# Changing a minibinder against Lichtheimiaceae profilin

The target is profilin from Lichtheimiaceae.

Target sequence: MSWQQYVDENLIGTGNVSQAGIFGLKDGSPWATSPSFEVKSSDIKKIIAGFHDQGISLHMSGIHVAGVMYSVIKADNLSIYGKKGTSGVCIAKTEQCLVIGVYKEGIEIGNCAKTVEQMADFLRQKNY

Starting binder, the first reference: DRDFNELLIRLIYRLRERFPEIFRSERFRRDFIRLYRGVRDGRISREELRRRLDDLFRPFGDERGDEEFRELKAEFEDNFERLFEFYRELFARQ

Computed backbone of the complex, before any changes:
């Protein structure tokens, strides 16, 4: 199964994630993204840095993803969640990549988070 | 260091809510993050910590005359001193 199939079927196809992508940790480059989900590698690098300072930098600056700024609601070594009104972002880190899911009005954060975390767990089991 | 980071995060949100003009300053956000990283990584002395904390808040604090700002600044300073002591002790065990 390709990286694009993971995004299209296991993230977007669940109905629990409105936009999604998987990004490499080495340089922040996209491995696959849903249509029109364009995230600058500079923003990915800032998210990666946030995993290394317990989220302090992201609490200061916000989480910037695809032109939207989210306020941090949870941050630890493996996961960062952000919220903006009825929308939000769930980010999970593996050994080699980030799994990012965005939810919008009509989708519960818990369902988005579960979907993103399950993909990350699957990738960790595959040594990614 | 979890308790100190949680307290620091609460103080960040109080500062953002009560004094949002400070968080619009790119210089403030940059210097704050650099100071936190310097403390975490054991790269600064206690004297340098105190000097940087004073410099960080100086442009905003004394001119305002705001007791809430002075109290919040003092809480940030205390939290950073405790973080400093925690990381110095951690590195001493290495």
């Amino acid at each position: 199964m390709s990286w694009q199939q993971y995004v299209d079927e296991n993230l977007i196809g669940t109905g629990n994630v409105s936009q999604a992508g998987i990004f490499g940790l080495k340089d922040g480059s996209p491995w696959a993204t849903s249509p029109s989900f364009e995230v600058k590698s500079s923003d990915i690098k800032k998210i990666i840095a946030g995993f290394h300072d317990q989220g302090i930098s992201l609490h200061m600056s916000g989480i910037h993803v695809a032109g939207v700024m989210y306020s941090v609601i949870k941050a630890d070594n493996l996961s960062i969640y952000g919220k903006k009104g009825t929308s939000g972002v769930c980010i999970a880190k593996t050994e080699q990549c980030l799994v990012i899911g965005v939810y919008k009005e009509g989708i519960e954060i818990g369902n988005c988070a579960k979907t993103v975390e399950q993909m990350a767990d699957f990738l960790r089991q595959k040594n990614y | 260091d979890r308790d100190f980071n949680e307290l620091l995060i609460r103080l960040i949100y109080r500062l953002r809510e009560r004094f949002p003009e400070i968080f619009r300053s790119e210089r403030f956000r940059r210097d704050f993050i650099r100071l936190y990283r310097g403390v975490r990584d054991g790269r600064i002395s206690r004297e340098e910590l105190r000097r940087r904390l004073d410099d960080l808040f100086r442009p905003f604090g004394d001119e305002r005359g705001d007791e809430e700002f002075r109290e919040l600044k003092a809480e940030f300073e205390d939290n950073f001193e405790r973080l400093f002591e925690f990381y110095r002790e951690l590195f001493a065990r290495q």

All structures and binding effects described here are predicted by computation rather than measured.

## p.Ile12Val/p.Arg40Tyr

Problem: True or false: p.Ile12Val/p.Arg40Tyr would cost the binder some of its predicted binding.

Solution: True, predicted binding is lost. In the reference, Ile12 on helix 1 rests against target His59 and Met60, and Arg40 on helix 3 hydrogen-bonds to the backbone of target His52. Valine is shorter and tyrosine lacks arginine's flexible, charged tip, so either change could be responsible. The variant cannot be placed reliably on the target.

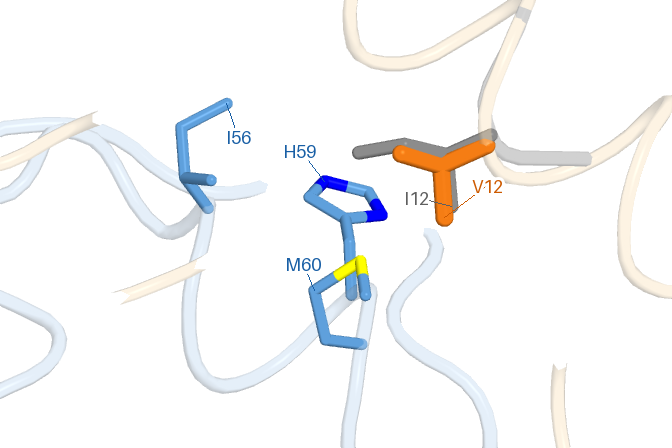
p.Ile12Val is overlaid on the reference pose near target Ile56, His59 and Met60, with the old side chain gray, the new one orange and target residues blue. Each close-up shows one of several predicted models, with close polar atoms joined by dashes; some don't hold up in repeat predictions, and the text doesn't count them.

## p.Phe32Tyr/p.Tyr36His

Problem: Is this binder improved by p.Phe32Tyr/p.Tyr36His?

Solution: It appears not; modelled binding worsens greatly. On the reference's helix 3, Phe32 meets target Met60, while Tyr36 lies against target Asp53 and Ile56 and hydrogen-bonds to Gln54. An added hydroxyl and a smaller, more polar ring may suit this partly greasy patch poorly, but no dependable pose emerges to show it.

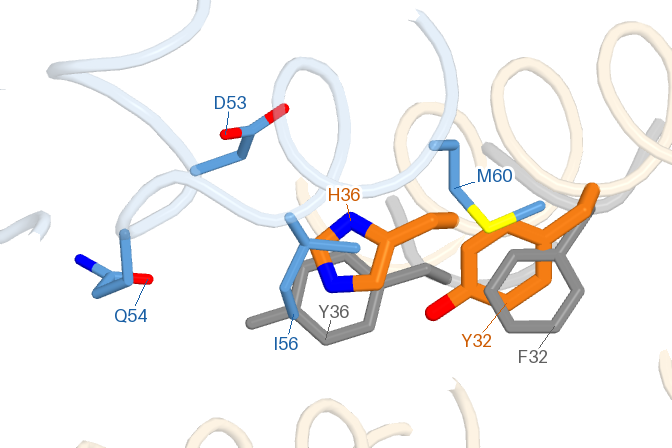
p.Phe32Tyr/p.Tyr36His is shown with target Asp53, Gln54, Ile56 and Met60.

## p.Leu8Asp/p.Phe23Arg

Problem: Would the p.Leu8Asp/p.Phe23Arg variant hurt the binder's predicted grip?

Solution: Yes, binding is expected to weaken sharply. The reference sets Leu8 of helix 1 against target Ile56, and Phe23 of helix 2 against target Met60. Both changes put a charge where a hydrophobic contact stood, a plausible cost, though the new contacts are uncertain.

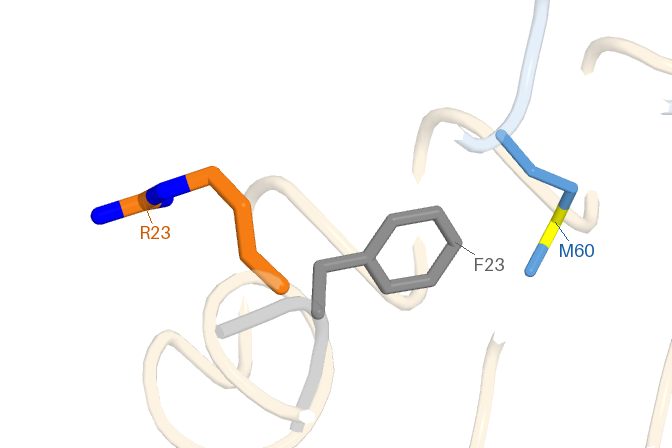
p.Phe23Arg is overlaid on the reference pose beside target Met60.

## p.Ile9Met/p.Phe32Ile

Problem: True or false: p.Ile9Met/p.Phe32Ile would reduce computed binding.

Solution: True, the computed loss is large. In the reference, Ile9 on helix 1 touches target Ile56 and His59, and binder Phe32 touches target Met60. The variant has no trustworthy pose. Both replacements remain hydrophobic, which suggests that shape matters too.

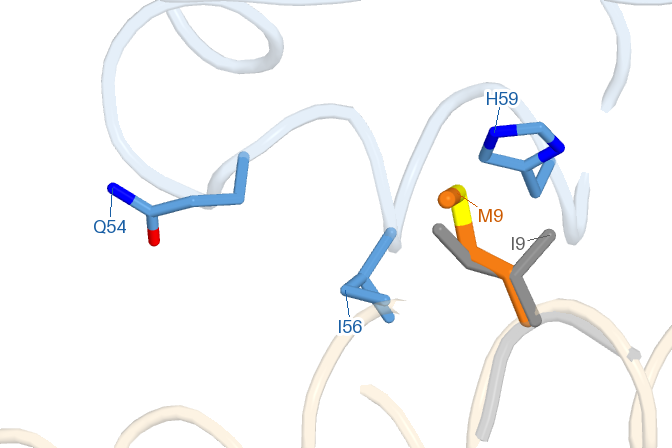
p.Ile9Met is overlaid on the reference pose near target Gln54, Ile56 and His59.

## p.Arg29Glu/p.Phe32Tyr

Problem: Does p.Arg29Glu/p.Phe32Tyr improve the binder?

Solution: It appears not; predicted binding is far worse. Arg29 and Phe32, both on helix 3, lean on target Met60 in the reference, and where their replacements sit is unclear. This second setback involving p.Phe32Tyr casts suspicion on the hydroxyl, but the charge reversal may also contribute.

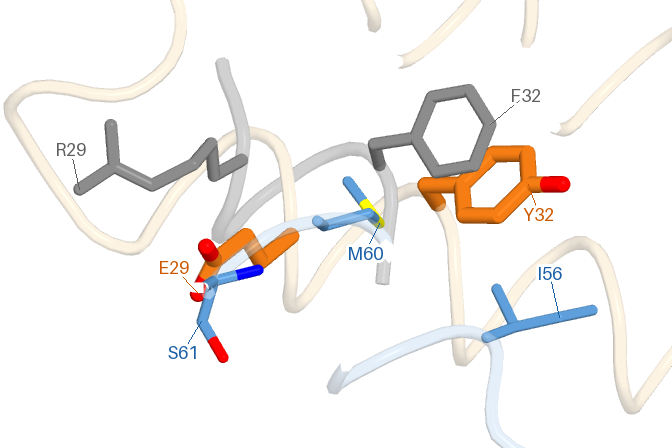
p.Arg29Glu/p.Phe32Tyr is shown with target Ile56, Met60 and Ser61.

## p.Ile33Ser

Problem: Would p.Ile33Ser loosen the binder's modelled hold?

Solution: Yes, it is predicted to weaken binding. Ile33 on helix 3 nestles against target Ser57 and Met60. Small, polar serine probably cannot replace that packing in this design, and the variant finds no convincing placement. The starting binder remains the reference.

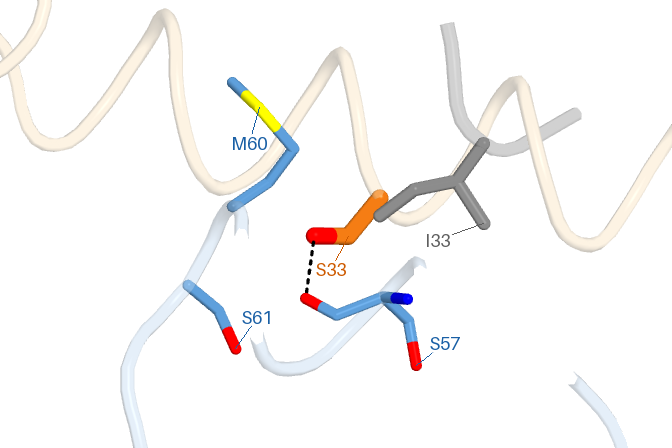
p.Ile33Ser is shown with target Ser57, Met60 and Ser61.

## p.Tyr13Arg/p.Phe23Thr

Problem: True or false: p.Tyr13Arg/p.Phe23Thr would cost the binder some predicted binding.

Solution: False; it gains predicted binding and becomes the reference. Tyr13 on helix 1 lies against target His59 and hydrogen-bonds to it and to the Val72 backbone, whereas Arg13 only grazes target His59, Val72 and Ile73. Binder Thr23 likewise just brushes target Met60, where Phe23 rested.

Elsewhere, binder Ile12 and Phe32 now reach target Ile56, and binder Arg29 reaches target Ser61. Binder Ile9 leaves target Ile56, while target Asp53 loses its packing with binder Tyr36 and its salt bridge with Arg37. Removing the rings may let the helices settle more favorably, but neither change can be credited alone.

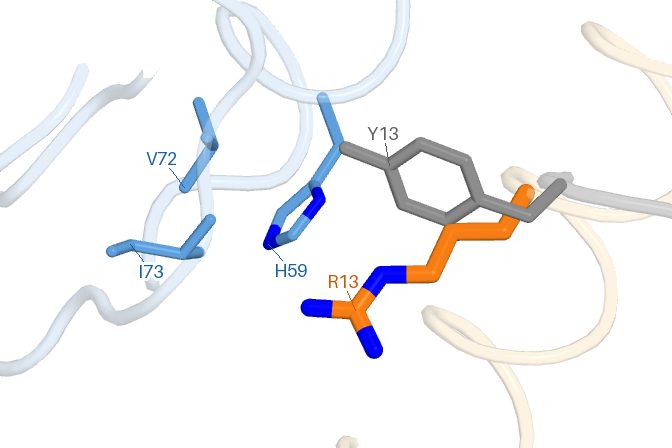
p.Tyr13Arg is shown with target His59, Val72 and Ile73.

## p.Arg16Gly

Problem: Is this binder improved by p.Arg16Gly?

Solution: It appears not; computed binding worsens. Arg16 on helix 1 hydrogen-bonds to the backbone of target His59, while glycine makes no lasting contact and may loosen the helix. Target Ile56 also trades binder Phe32 and Ile33 for Leu8 and Ile9, and binder Arg29 leaves target Ser61. The missing hydrogen bond is a likely contributor.

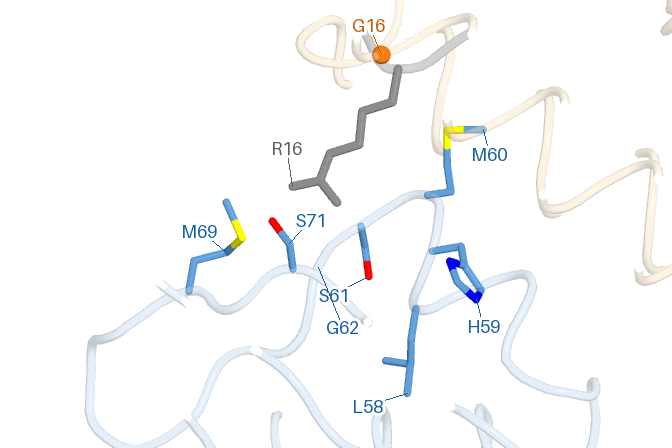
p.Arg16Gly is shown near target Leu58, His59, Met60 and Ser61.

## p.Arg16Gln/p.Phe32Ile

Problem: Would p.Arg16Gln/p.Phe32Ile hurt the binder's predicted grip?

Solution: Yes, it is expected to weaken binding greatly. Binder Gln16 keeps the backbone hydrogen bond to target His59, but Ile32 touches only target Met60, where phenylalanine spans Ile56 and Met60. The binder shifts, and its Ile12, Phe28 and Arg29 lose target His59, Met60 and Ser61, respectively. This points toward the missing ring without clearing glutamine.

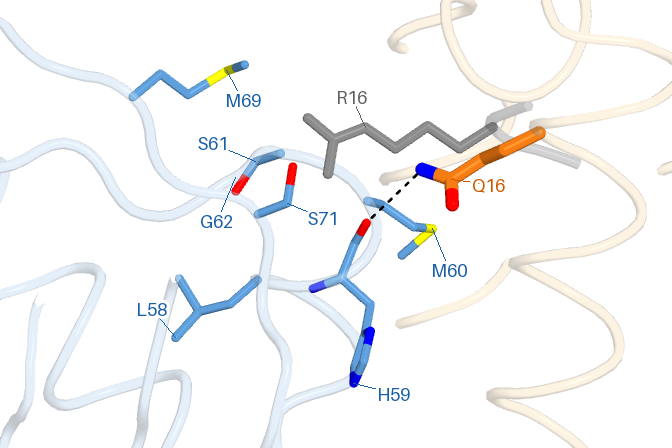
p.Arg16Gln is shown near target Leu58, His59, Met60 and Ser61.

## p.Leu8Phe

Problem: True or false: p.Leu8Phe would reduce modelled binding.

Solution: False; modelled binding improves, and the change is carried forward. In the reference, Leu8 only skims target Ile56, whereas the larger phenylalanine sits against it, probably filling a hydrophobic gap. Binder Asn5 also gains target Gln54 and binder Ile33 gains target Asp53, although binder Ile12 gives up target Ile56.

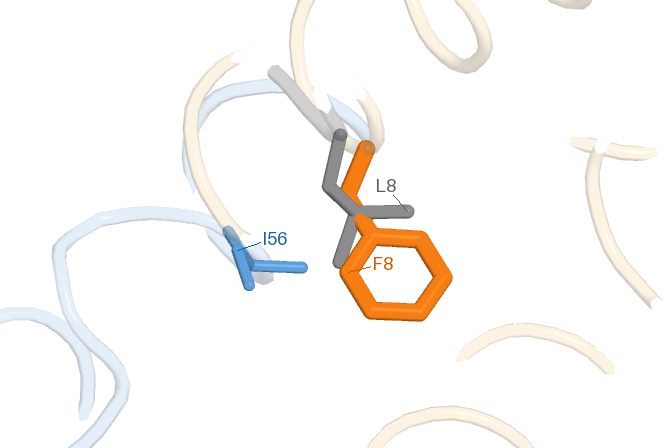
p.Leu8Phe is shown beside target Ile56.

## p.Ile33Leu

Problem: Does p.Ile33Leu make this a better binder?

Solution: It appears not; predicted binding falls steeply. Binder Ile33 touches target Asp53, Ile56, Ser57 and Met60, but leucine keeps only Ser57 and Met60. The side chains are isomers, so moving the branch away from the backbone seems enough to spoil the fit.

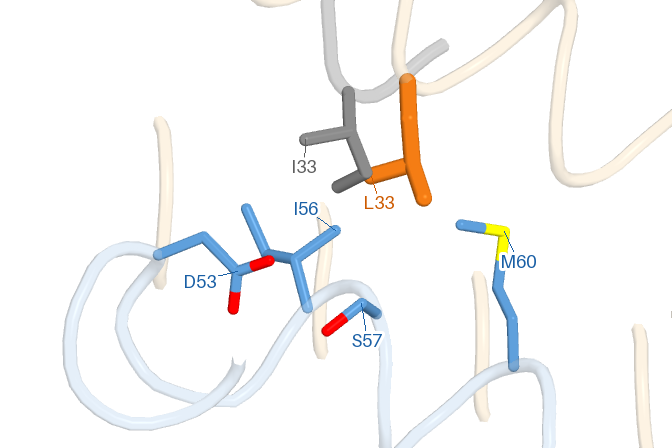
p.Ile33Leu is shown with target Asp53, Ile56, Ser57 and Met60.

## p.Arg29Lys

Problem: Would p.Arg29Lys hurt the binder's computed hold?

Solution: Yes, computed binding is much weaker. Lysine keeps arginine's charge and its contact with target Met60, but misses Ser61. Binder Ile33 also loses target Asp53 and Ile56, echoing p.Ile33Leu, and this indirect effect may be the greater cost. New hydrogen bonds, from binder Asn5 to target Gln54 and binder Arg16 to the target Met60 backbone, apparently do not compensate.

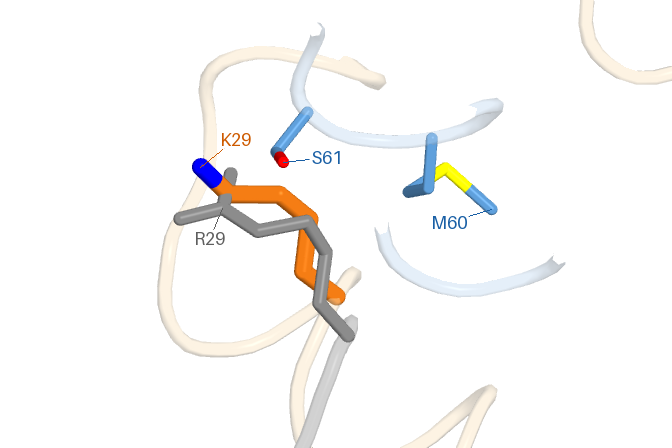
p.Arg29Lys is shown with target Met60 and Ser61.

## p.Asn5Tyr/p.Ile33Ser

Problem: True or false: p.Asn5Tyr/p.Ile33Ser would sacrifice some predicted binding.

Solution: False; predicted binding rises, and this variant becomes the reference. On helix 1, Tyr5 keeps asparagine's contact with target Gln54, hydrogen-bonds to its backbone and extends to Ile56. Binder Ser33 exchanges isoleucine's broad packing for contact and a hydrogen bond with target Asp53. Binder Tyr36 gains a hydrogen bond to target Gln54 and binder Arg37 settles against target His52 and Asp53, while binder Phe8 leaves target Ile56.

Alone, p.Ile33Ser sets the starting design back. Here tyrosine may outweigh its cost, or the altered surroundings may suit serine; the pair cannot tell us which.

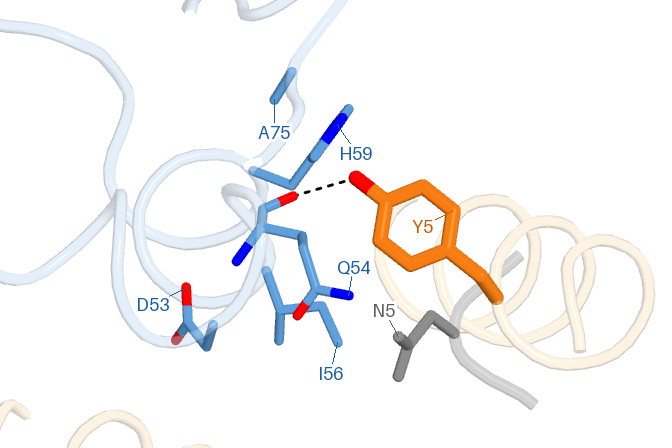
p.Asn5Tyr is shown with target Asp53, Gln54, Ile56, His59 and Ala75.

## p.Phe28Tyr/p.Ser33Arg

Problem: Is this binder improved by p.Phe28Tyr/p.Ser33Arg?

Solution: It appears not; modelled binding is far worse. On helix 3, Tyr28 meets target Met60 as phenylalanine does. Binder Arg33 stretches across target Ala49, Asp53 and Ser57 but lacks serine's hydrogen bond, and binder Arg37 loses target Asp53. Crowding by arginine or burial of the tyrosine hydroxyl may outweigh helix 1's new contacts with target Ile56 and Ala75.

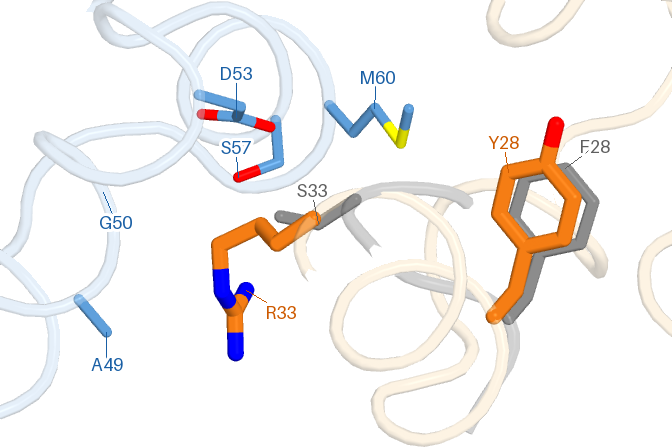
p.Phe28Tyr/p.Ser33Arg is shown with target Ala49, Gly50, Asp53, Ser57 and Met60.

## p.Arg29Val/p.Arg82Ala

Problem: Would p.Arg29Val/p.Arg82Ala hurt the binder's predicted grip?

Solution: No, binding is expected to hold about steady, and the reference stays. Binder Val29 keeps target Met60 and swaps Ser61 for Ser57, while binder Glu26 gains a salt bridge with target Lys46, perhaps in compensation. Position 82 on helix 5 has no stable target contact either way. Reaching target Ser61 thus seems dispensable.

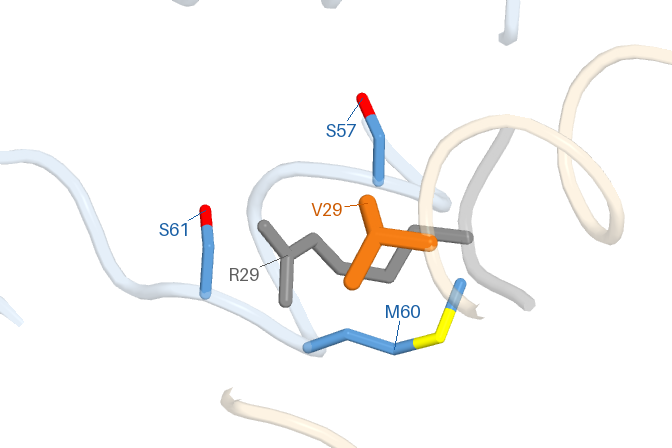
p.Arg29Val is shown with target Ser57, Met60 and Ser61.

## p.Arg64Ala/p.Glu67Pro

Problem: True or false: p.Arg64Ala/p.Glu67Pro would cost the binder some computed binding.

Solution: False; computed binding is about the same, and the changes are not kept. Binder positions 64, in a loop, and 67, on helix 5, make no persistent target contact before or after, which probably explains the tolerance.

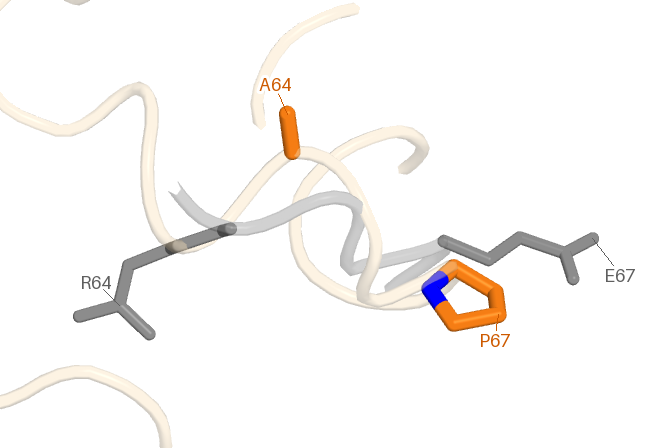
p.Arg64Ala/p.Glu67Pro is shown with the reference overlaid on the new pose and no target residue close enough to draw.

## What this target wants from a binder

The best design carries p.Asn5Tyr/p.Leu8Phe/p.Tyr13Arg/p.Phe23Thr/p.Ile33Ser. It is predicted to bind far better than the start, with a confidently modelled interface.

Final binder: DRDFYELFIRLIRRLRERFPEITRSERFRRDFSRLYRGVRDGRISREELRRRLDDLFRPFGDERGDEEFRELKAEFEDNFERLFEFYRELFARQ

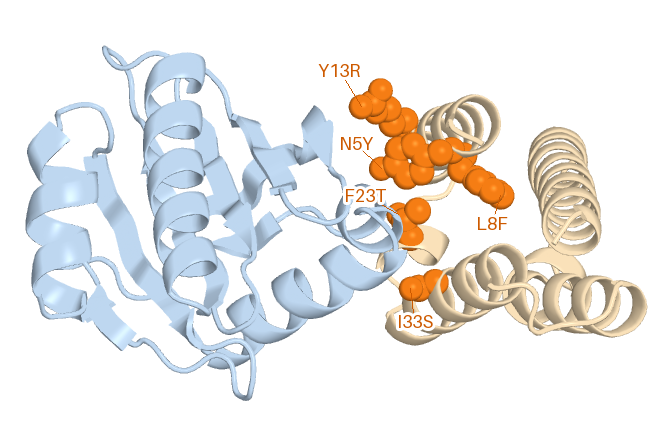
The final complex shows the target in pale blue and the binder in pale orange, with side chains that differ from the start as orange spheres.

The predictions favor close, largely hydrophobic packing around target Ile56, His59 and Met60, supplied by binder Ile9, Ile12, Thr23, Phe28, Arg29 and Phe32. They also favor aromatic residues at binder positions 5 and 8, though Tyr5 is never tested alone and Phe8 loses its contact in the final design.

Around this patch they favor hydrogen-bonding side chains: binder Arg16 for the target His59 backbone, binder Ser33 for target Asp53, and binder Tyr5, Tyr36 and Arg40 for target Gln54. Binder Arg37 and Arg40 also engage target His52.

They argue against glycine at binder position 16, lysine at 29 and leucine at 33. Paired changes also caution against replacing Phe32, putting charges at 8 and 23, or combining Tyr28 with Arg33. Chemically similar replacements are not necessarily safe, and a change that fails in one design can belong to an improvement in another.